Designing a nanobody against a syntaxin-22-like protein

The surface covered by this nanobody was mostly helical, with nonpolar side chains lying among charged and polar ones and a loop at one edge. It belonged to a syntaxin-22-like protein from Petrosaviidae, possibly a single domain of it. All structures and binding effects described here were calculated, and none was measured.

Target sequence: MSFQDLQSGGGGGGGGGGGGRRDPSQELASGIFRITTAVNTFQRLVNTIGTPKDTPDLRERLHKTRQHIGQLVKDTSAKLKQESENNQNTKVSVSKKIADAKLLKDFEAILKEFQKAQRLAAERETAYAPLENKE

Starting nanobody: EVQLVESGGGLVQAGGSLRLSCAASGSISFIFEMGWYRQAPGKQRVVVASIIGGSFTDYSNSVKGRFTISRDNAKNTVYLQMNSLKPEDTAVYYCWLRAGLRLSYWGQGTQVTVSS

In silico complex, binder last:
């Protein structure tokens, strides 16, 4: 995947109910939820490094989870970039602007947590070798 | 009101390097994402690189491995280190930032010209 805009290639933004105009706040909230869930999983895997359950299989799950989070972040960011091409929309209510700002702060916060977890993972991966399953 | 001021553009021979910088000033309480777009003559403006927070970067395929984006959050400044420049990198480079879901700003642009 070369350009992040390619991640929205399957985008069927048209149509009825929720999909027609596509609410950027709902897309962002959904993306943050998925990222948060994956980051929580990643943190648990990181905390398992250096314990008796630290096996090559665990290290593979850690790597796959890291890649998954990366993709979720790219997908969410690509949708935000598409919305910026539509110009600044100052017609939203004050309460909507406040809610949107909180969503972006939540997004940044979970990315900082992920960054912290990645640093801890690198430290623990350096400090410990995985325990092999015995034959 | 937010202003973006680009610097570092210029003329360079193919294979050379340039470092662009862009400082954001004004009433800024929160910057979610910063990045660089470019527009070659007769072409549409396209994204080159972007960074969320201090660490989540994304690059167009045409610049991966040659360009590096970084950000100094304390100075509200974004940088683009451009190495191994090619004539096809010739364009006006625009800084941009996102300060809200529907709130973004653009710089005036800086010319980069790569001669063969």
């Amino acid at each position: 995947m070369s350009f992040q805009d390619l991640q929205s290639g399957g985008g069927g933004g048209g149509g009825g109910g929720g999909g027609g105009r596509r609410d950027p706040s709902q897309e962002l909230a959904s993306g943050i939820f998925r990222i948060t869930t994956a980051v929580n999983t990643f943190q648990r895997l990181v905390n398992t490094i250096g314990t008796p359950k630290d096996t090559p299989d665990l290290r593979e799950r850690l790597h796959k989870t890291r890649q998954h989070i990366g993709q979720l972040v790219k997908d969410t960011s690509a949708k935000l970039k598409q919305e910026s091409e539509n110009n600044q929309n100052t017609k939203v209510s004050v309460s909507k602007k406040i809610a949107d700002a909180k969503l972006l702060k939540d997004f940044e916060a979970i990315l900082k947590e992920f960054q912290k977890a990645q640093r801890l993972a690198a430290e623990r991966e350096t400090a410990y070798a995985p325990l092999e399953n015995k034959e | 009101e937010v202003q973006l001021v680009e610097s570092g553009g210029g003329l360079v021979q193919a294979g050379g390097s340039l470092r662009l910088s862009c400082a954001a000033s004004g009433s800024i309480s929160f910057i979610f994402e910063m990045g660089w777009y470019r527009q070659a003559p007769g072409k549409q403006r396209v994204v080159v690189a972007s960074i969320i927070g201090g660490s989540f970067t994304d690059y167009s395929n045409s610049v991966k491995g040659r360009f590096t984006i970084s950000r100094d959050n304390a100075k509200n400044t974004v940088y683009l280190q451009m190495n191994s420049l090619k004539p096809e990198d010739t364009a006006v480079y625009y800084c941009w930032l996102r300060a809200g879901l529907r709130l973004s700003y653009w710089g005036q642009g800086t010319q980069v010209t790569v001669s063969s």

Residues are numbered sequentially along each chain, with no antibody numbering scheme. The binder began with CDR1 near target Leu104 and Lys81, CDR2 near target Leu111 and Gln115, and CDR3 reaching from target Pro24 to Ser84. Each variant was compared with the parent sequence, meaning the best design up to that point.

Variant 1. Serine 55 to proline and phenylalanine 56 to leucine, both in CDR2, gave weaker predicted binding than the parent sequence. Binder Ser55 had hydrogen bonded to target Gln115, while Phe56 had rested against target Val73, Leu111 and Phe114. The variant could not be placed reliably on the target. Proline removes the hydroxyl and constrains the backbone, and leucine is smaller than the ring it replaced, so either may have contributed.

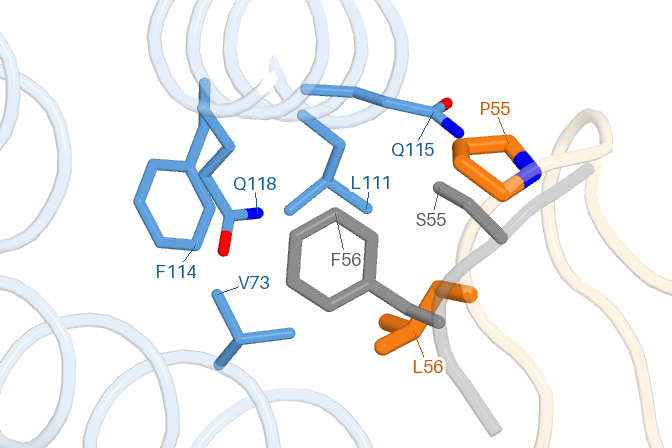
Serine 55 to proline and phenylalanine 56 to leucine near target Val73, Leu111, Phe114 and Gln115, with old side chains gray, new ones orange and target residues blue. Here and below, any dashes link polar atoms that lie close in one sampled model; the text follows the consensus of the predictions, so the two can differ.

Variant 2. Relative to the parent sequence, serine 50 to histidine in CDR2 with leucine 101 to lysine in CDR3 made a much poorer predicted binder. Binder Ser50 had only grazed target Lys81, but Leu101 had lain against target Pro24, Ser25 and Asp100. No dependable binding geometry emerged. Burying a charge at 101 or crowding position 50 could each explain the loss.

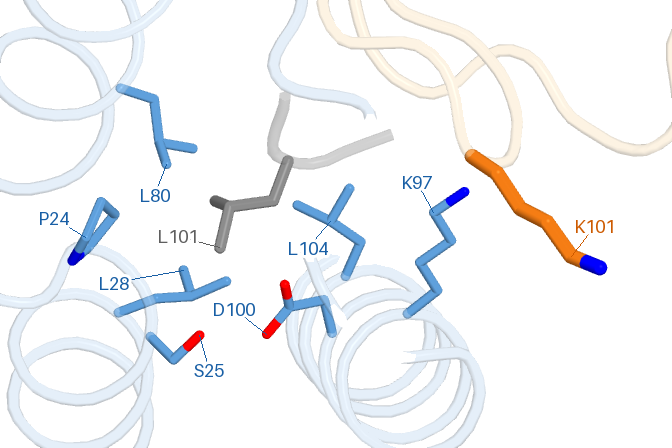
Leucine 101 to lysine, overlaid on the earlier pose, near target Pro24, Ser25, Leu28 and Asp100.

Variant 3. With arginine 98 to histidine in CDR3, modelled binding was likely far looser. Binder Arg98 had lain along target Leu80 and hydrogen bonded both to its backbone and to target Ser84. The variant's position on the target was uncertain. Histidine probably lacked the reach and the spread of hydrogen bond donors needed to join those sites.

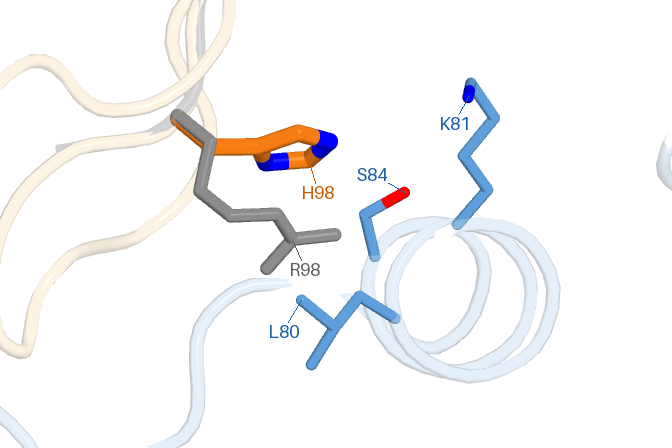
Arginine 98 to histidine, overlaid on the earlier pose, near target Leu80, Lys81 and Ser84.

Variant 4. Glycine 100 to isoleucine, also in CDR3, was predicted to underperform the parent sequence. Binder Gly100 had made only glancing contact with target Leu104, and the variant settled into no convincing arrangement. Glycine may have allowed a loop shape or a close approach that a bulky side chain prevented.

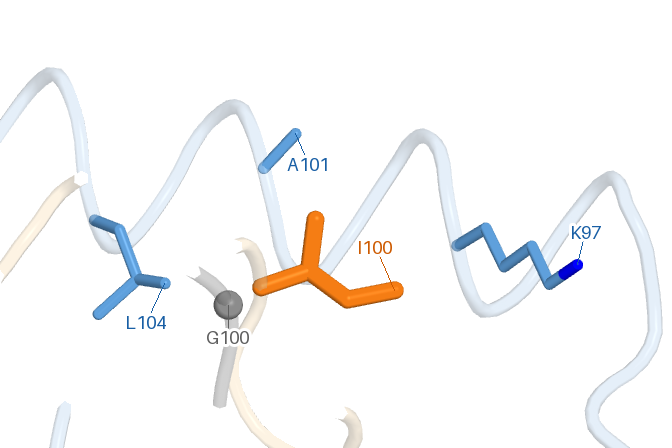
Glycine 100 to isoleucine near target Lys97, Ala101 and Leu104.

Variant 5. Glycine 54 to arginine in CDR2 with serine 104 to asparagine in CDR3 was set against the parent sequence, and its computed binding was superior. Position 54 had no lasting target contact before or after. Binder Ser104 had made a backbone hydrogen bond to target Gln88, whereas Asn104 sat against target Ser84 and hydrogen bonded to it. The binder shifted, bringing its Arg98 against target Leu104 while losing contacts from Val47 to target Phe3 and from Trp96 to target Lys81. The contacts pointed toward asparagine, though neither mutation was tested alone. Both were carried forward.

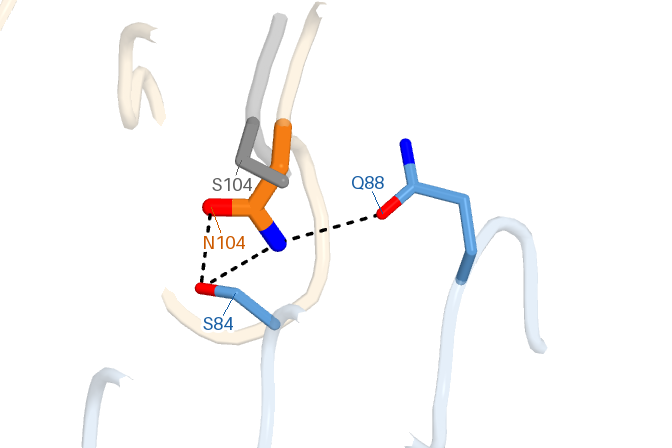
Serine 104 to asparagine near target Ser84 and Gln88.

Variant 6. Serine 50 to phenylalanine with leucine 101 to serine made a far poorer binder in the prediction. Binder Ser50 by now hydrogen bonded to target Lys81, and Leu101 still met target Pro24, Ser25 and Asp100. The variant had no trustworthy placement. As in variant 2, a ring at 50 came with a polar residue at 101, so the lost hydroxyl and the lost nonpolar bulk could not be judged separately.

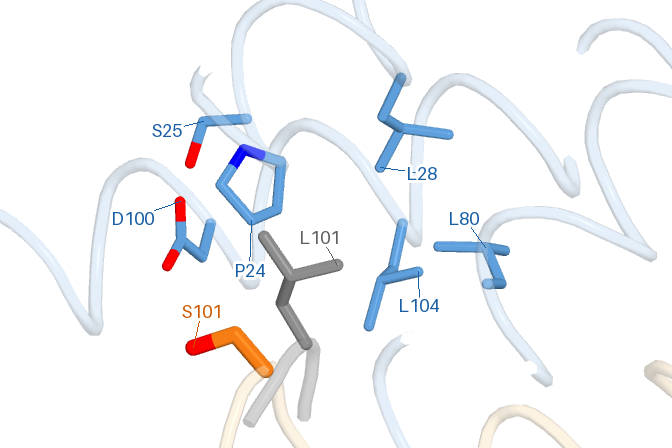
Leucine 101 to serine, overlaid on the earlier pose, near target Pro24, Ser25, Leu28 and Asp100.

Variant 7. Phenylalanine 56 to leucine, alone this time, left predicted binding about on par with the parent sequence, which was retained. Binder Phe56 had touched target Leu111 and Gln115, while Leu56 touched Leu111 and Phe3. Binder Phe30 gained target Ala101, and Ile52 lost target Leu111. A smaller hydrophobic residue apparently sufficed, which cast suspicion on the proline in variant 1, although that variant had a different parent.

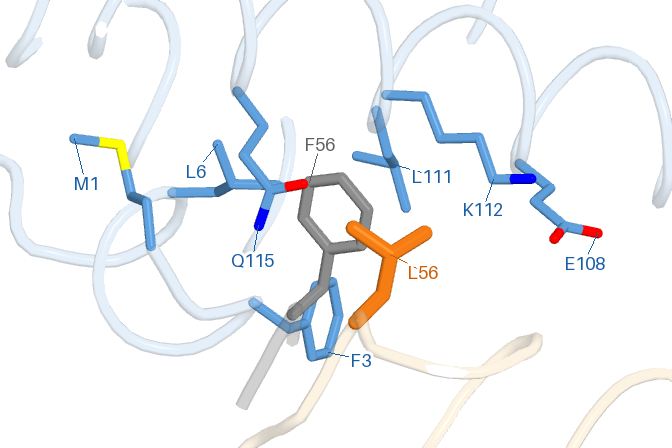
Phenylalanine 56 to leucine near target Phe3, Leu111 and Gln115.

Variant 8. Arginine 54 to aspartate with asparagine 104 to serine underperformed the parent sequence in the model. Binder Asp54 just brushed target Gln115. Binder Ser104 kept the hydrogen bond to target Ser84 but not asparagine's close fit against it. Binder Arg98 lost target Leu104 and Arg102 lost its salt bridge to target Asp23, and new contacts from Phe30 to target Glu108 and Phe56 to target Phe114 evidently did not compensate. Either the smaller side chain or the reversed charge could have been responsible.

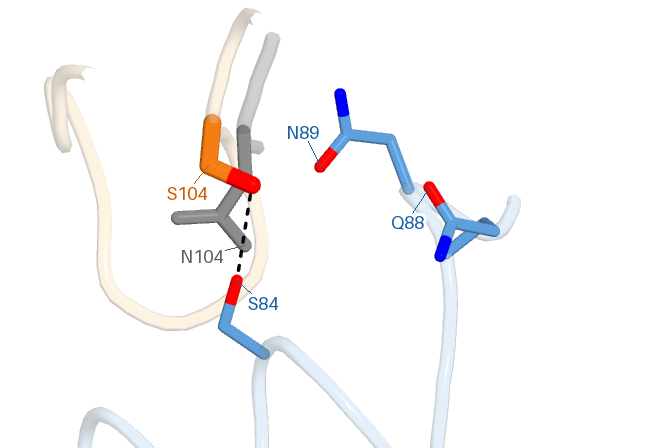
Asparagine 104 to serine near target Ser84, Gln88 and Asn89.

Variant 9. Serine 55 to aspartate with arginine 98 to glutamine showed greatly inferior computed binding. Binder Ser55 had hydrogen bonded to target Gln115, and Arg98 had linked target Leu80, Ser84 and Leu104. How the variant would sit was unresolved. Glutamine, like histidine, is shorter than arginine, so lost reach was again plausible, though the aspartate may have added to the cost.

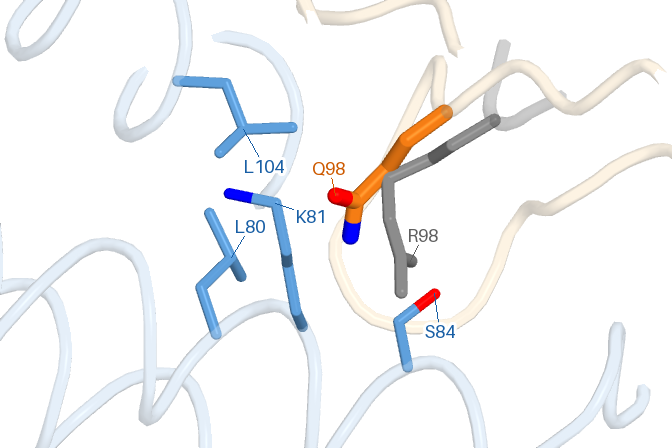
Arginine 98 to glutamine near target Leu80, Lys81, Ser84 and Leu104.

Variant 10. Glutamate 33 to tryptophan in CDR1 with aspartate 58 to leucine in CDR2 made a poorer predicted binder. Binder Glu33 had formed a salt bridge with target Lys81, whereas Trp33 lay against target Ser77, Leu80 and Phe107. Binder Leu58 reached target Lys74, where aspartate had held no stable contact. The binder moved, gaining contacts through Ser55, Phe56 and Trp96 but losing those from Phe30 to target Lys105 and Arg98 to target Leu104. The added nonpolar contact seemed not to repay these losses and the missing charge pair.

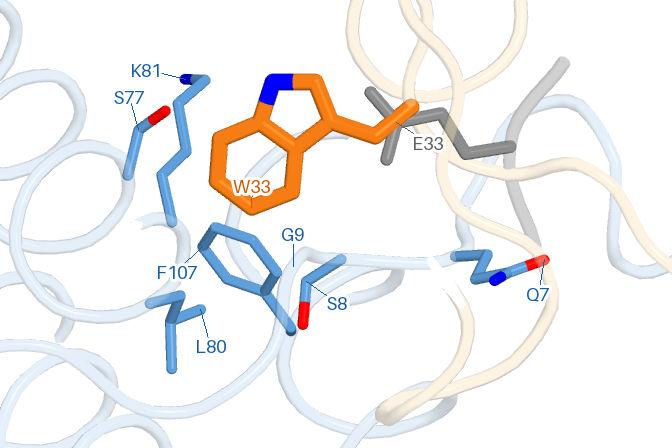
Glutamate 33 to tryptophan near target Ser77, Leu80, Lys81 and Phe107.

Variant 11. Glutamate 33 to leucine left the binder likely much looser in the calculation. Leucine could not form the salt bridge to target Lys81, and no reliable complex was obtained. This single mutation showed that the position mattered, most probably because the lysine needed an acidic partner.

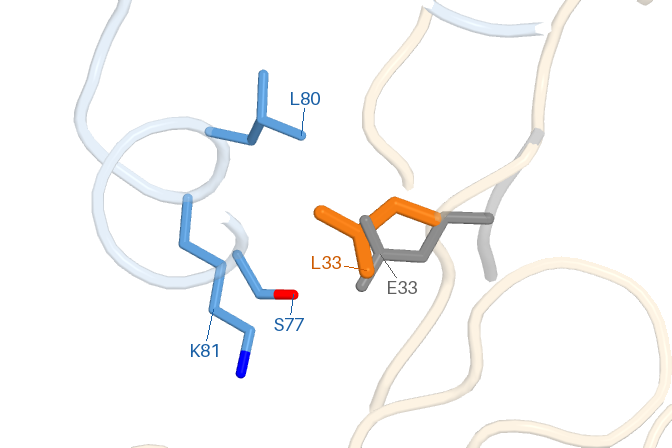
Glutamate 33 to leucine near target Ser77, Leu80 and Lys81.

Variant 12. Tyrosine 59 to arginine in CDR2 with glycine 100 to leucine was predicted to fall far short of the parent sequence. Binder Tyr59 had made no persistent target contact, and Gly100 had only skimmed target Leu104. The variant's placement was doubtful. Those sparse contacts explained little, but the result agreed with variant 4 in suggesting little tolerance for bulk at 100.

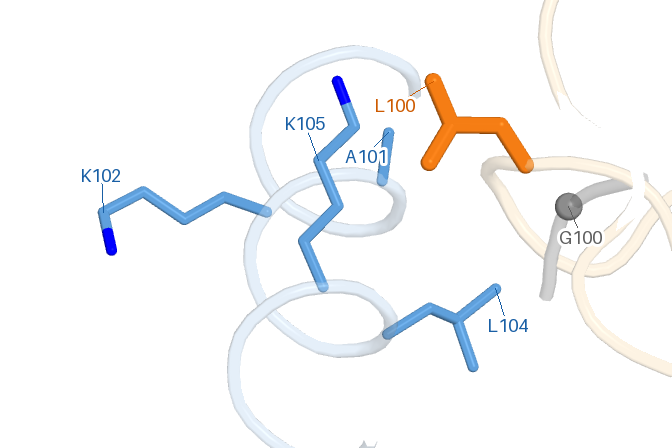
Glycine 100 to leucine, overlaid on the earlier pose, near target Ala101, Leu104 and Lys105.

Variant 13. When glutamate 33 to tyrosine with arginine 102 to leucine in CDR3 was set against the parent sequence, its modelled binding was far inferior. The mutations removed the salt bridges from binder Glu33 to target Lys81 and from binder Arg102 to target Asp23; the arginine had also touched target Pro24. No clear binding mode remained. Since replacing Glu33 alone had been so costly, this said little about Arg102.

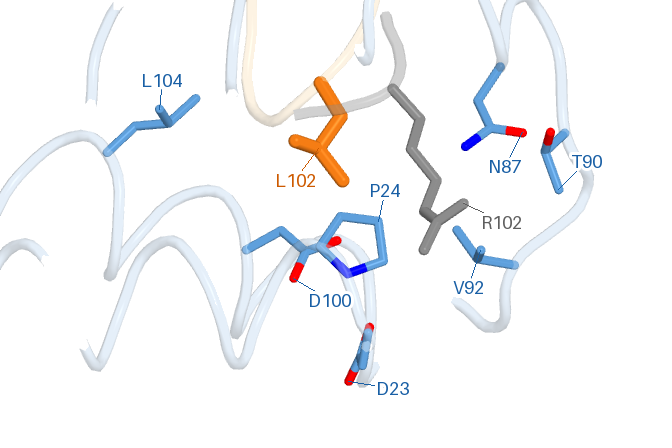
Arginine 102 to leucine, overlaid on the earlier pose, near target Asp23, Pro24 and Thr90.

Variant 14. Phenylalanine 56 to aspartate with tyrosine 105 to leucine in CDR3 made a much poorer predicted binder. Binder Phe56 had covered target Leu111 and Gln115, while Tyr105 had no consistent target contact. The variant could not be positioned with any certainty. Leucine had been tolerated at 56, so a charge beside nonpolar target Leu111 was the likelier cause, though it was not isolated.

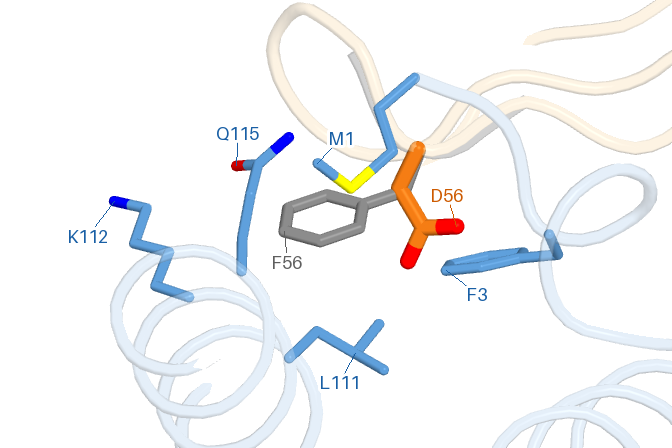
Phenylalanine 56 to aspartate, overlaid on the earlier pose, near target Phe3, Leu111 and Gln115.

Variant 15. With phenylalanine 30 to tyrosine in CDR1, predicted binding was likely tighter. Binder Phe30 had leaned on target Leu104 and Lys105. Tyr30 gave up the leucine, kept the lysine and hydrogen bonded to target Glu108. The added hydroxyl probably suited this charged patch, letting one side chain both lie along the lysine and donate to a carboxylate. The mutation joined the parent sequence.

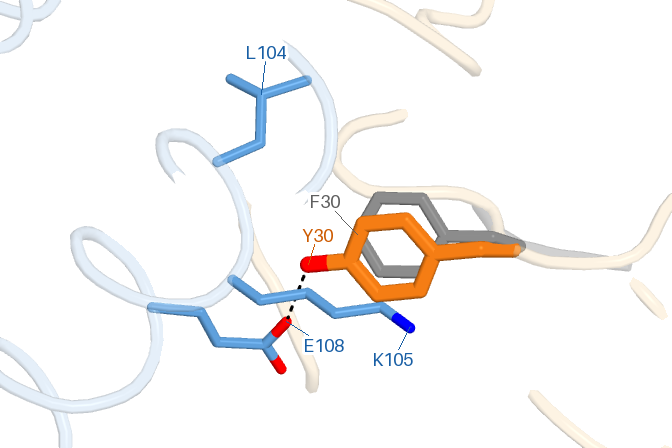
Phenylalanine 30 to tyrosine near target Leu104, Lys105 and Glu108.

Variant 16. Asparagine 104 to serine with tyrosine 105 to asparagine was computed to underperform the new parent sequence. Binder Asn104 had engaged target Ser84 and made a backbone hydrogen bond to target Asn89, whereas Ser104 held no lasting contact. Position 105 traded a faint touch on target Asn89 for one on Gln88. The binder shifted, and despite gains by Tyr30 and Arg102, its Phe32, Val47 and Arg98 lost target Leu80, Lys81 and Leu104, respectively. Both returns to serine had now fared worse, each with a second mutation.

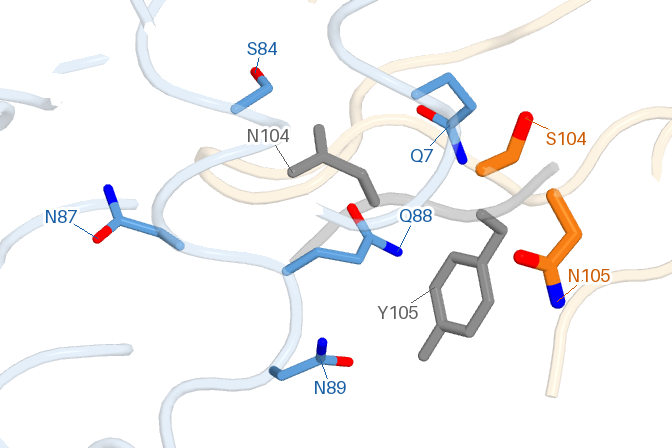
Asparagine 104 to serine and tyrosine 105 to asparagine near target Ser84, Gln88 and Asn89.

Variant 17. Asparagine 104 to phenylalanine gave inferior predicted binding. Binder Phe104 still lay against target Ser84 and kept the backbone hydrogen bond to target Asn89, but the ring could not hydrogen bond to the serine. The binder moved, and its Arg102 lost target Pro24. Asparagine's advantage therefore seemed to lie in combining a close fit with a polar group.

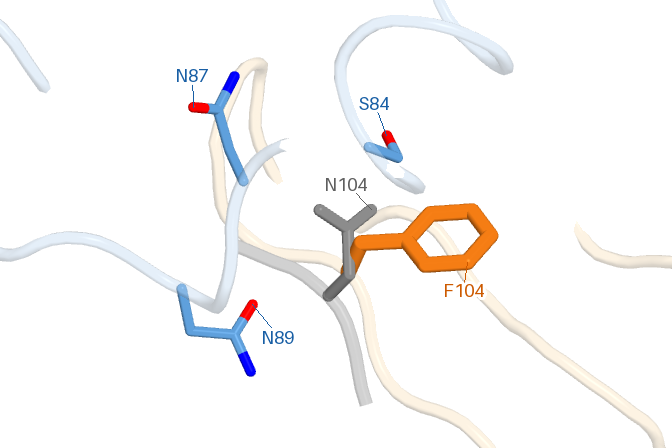
Asparagine 104 to phenylalanine near target Ser84, Asn87 and Asn89.

Variant 18. Relative to the parent sequence, phenylalanine 56 to tryptophan with leucine 101 to isoleucine made a better predicted binder. Binder Trp56 kept target Leu111 and Gln115, and exchanged Lys112 for Val73 and Phe114. Binder Ile101 kept target Pro24, Ser25 and Asp100 and added Leu28, Leu80 and Leu104. Binder Ile52 also gained target Glu108, Trp96 hydrogen bonded to target Ser84, and Arg102 formed a backbone hydrogen bond with target Thr90. Both new side chains appeared to fill nonpolar sites more fully, so neither could take sole credit. Both were kept.

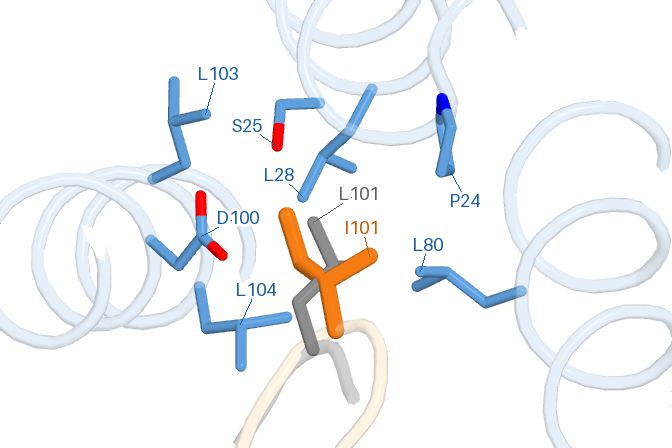
Leucine 101 to isoleucine near target Pro24, Ser25, Leu28, Leu80, Asp100 and Leu104.

Variant 18 was the best design overall, carrying Tyr30, Arg54, Trp56, Ile101 and Asn104. Its interface was modelled with confidence, and its predicted binding was far better than that of the starting nanobody.

Final nanobody: EVQLVESGGGLVQAGGSLRLSCAASGSISYIFEMGWYRQAPGKQRVVVASIIGRSWTDYSNSVKGRFTISRDNAKNTVYLQMNSLKPEDTAVYYCWLRAGIRLNYWGQGTQVTVSS

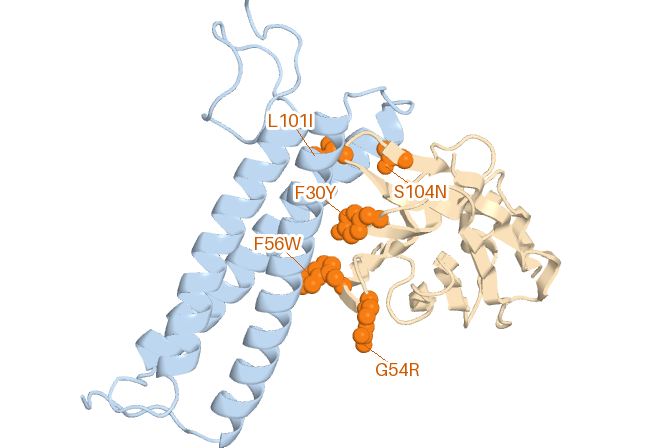
The whole final complex, with the target pale blue, the binder pale orange and side chains that differ from the start as orange spheres.

The predictions favored a binder that filled two nonpolar sites on this target. One, around target Val73, Leu111 and Phe114, suited a hydrophobic residue at binder 56. The other, around target Pro24, Leu28, Leu80 and Leu104, suited an aliphatic residue at binder 101. Tryptophan and isoleucine together served best.

Around those sites, the predictions favored well-matched polar partners: binder Glu33 for target Lys81, binder Arg98 for the target's Leu80 backbone and Ser84, binder Asn104 for the same serine, and binder Tyr30 for target Glu108. Single mutations supported each of these choices. The evidence for keeping binder Ser50 by target Lys81 and Ser55 by target Gln115 came only from paired mutations, and Arg54 had no demonstrated role.

The predictions disfavored removing the acid at binder 33, shortening the arginine at 98, adding bulk at 100, and putting phenylalanine at 104. Less certainly, they also argued against serine at 104, a charge at 56, and polar or charged side chains at 101.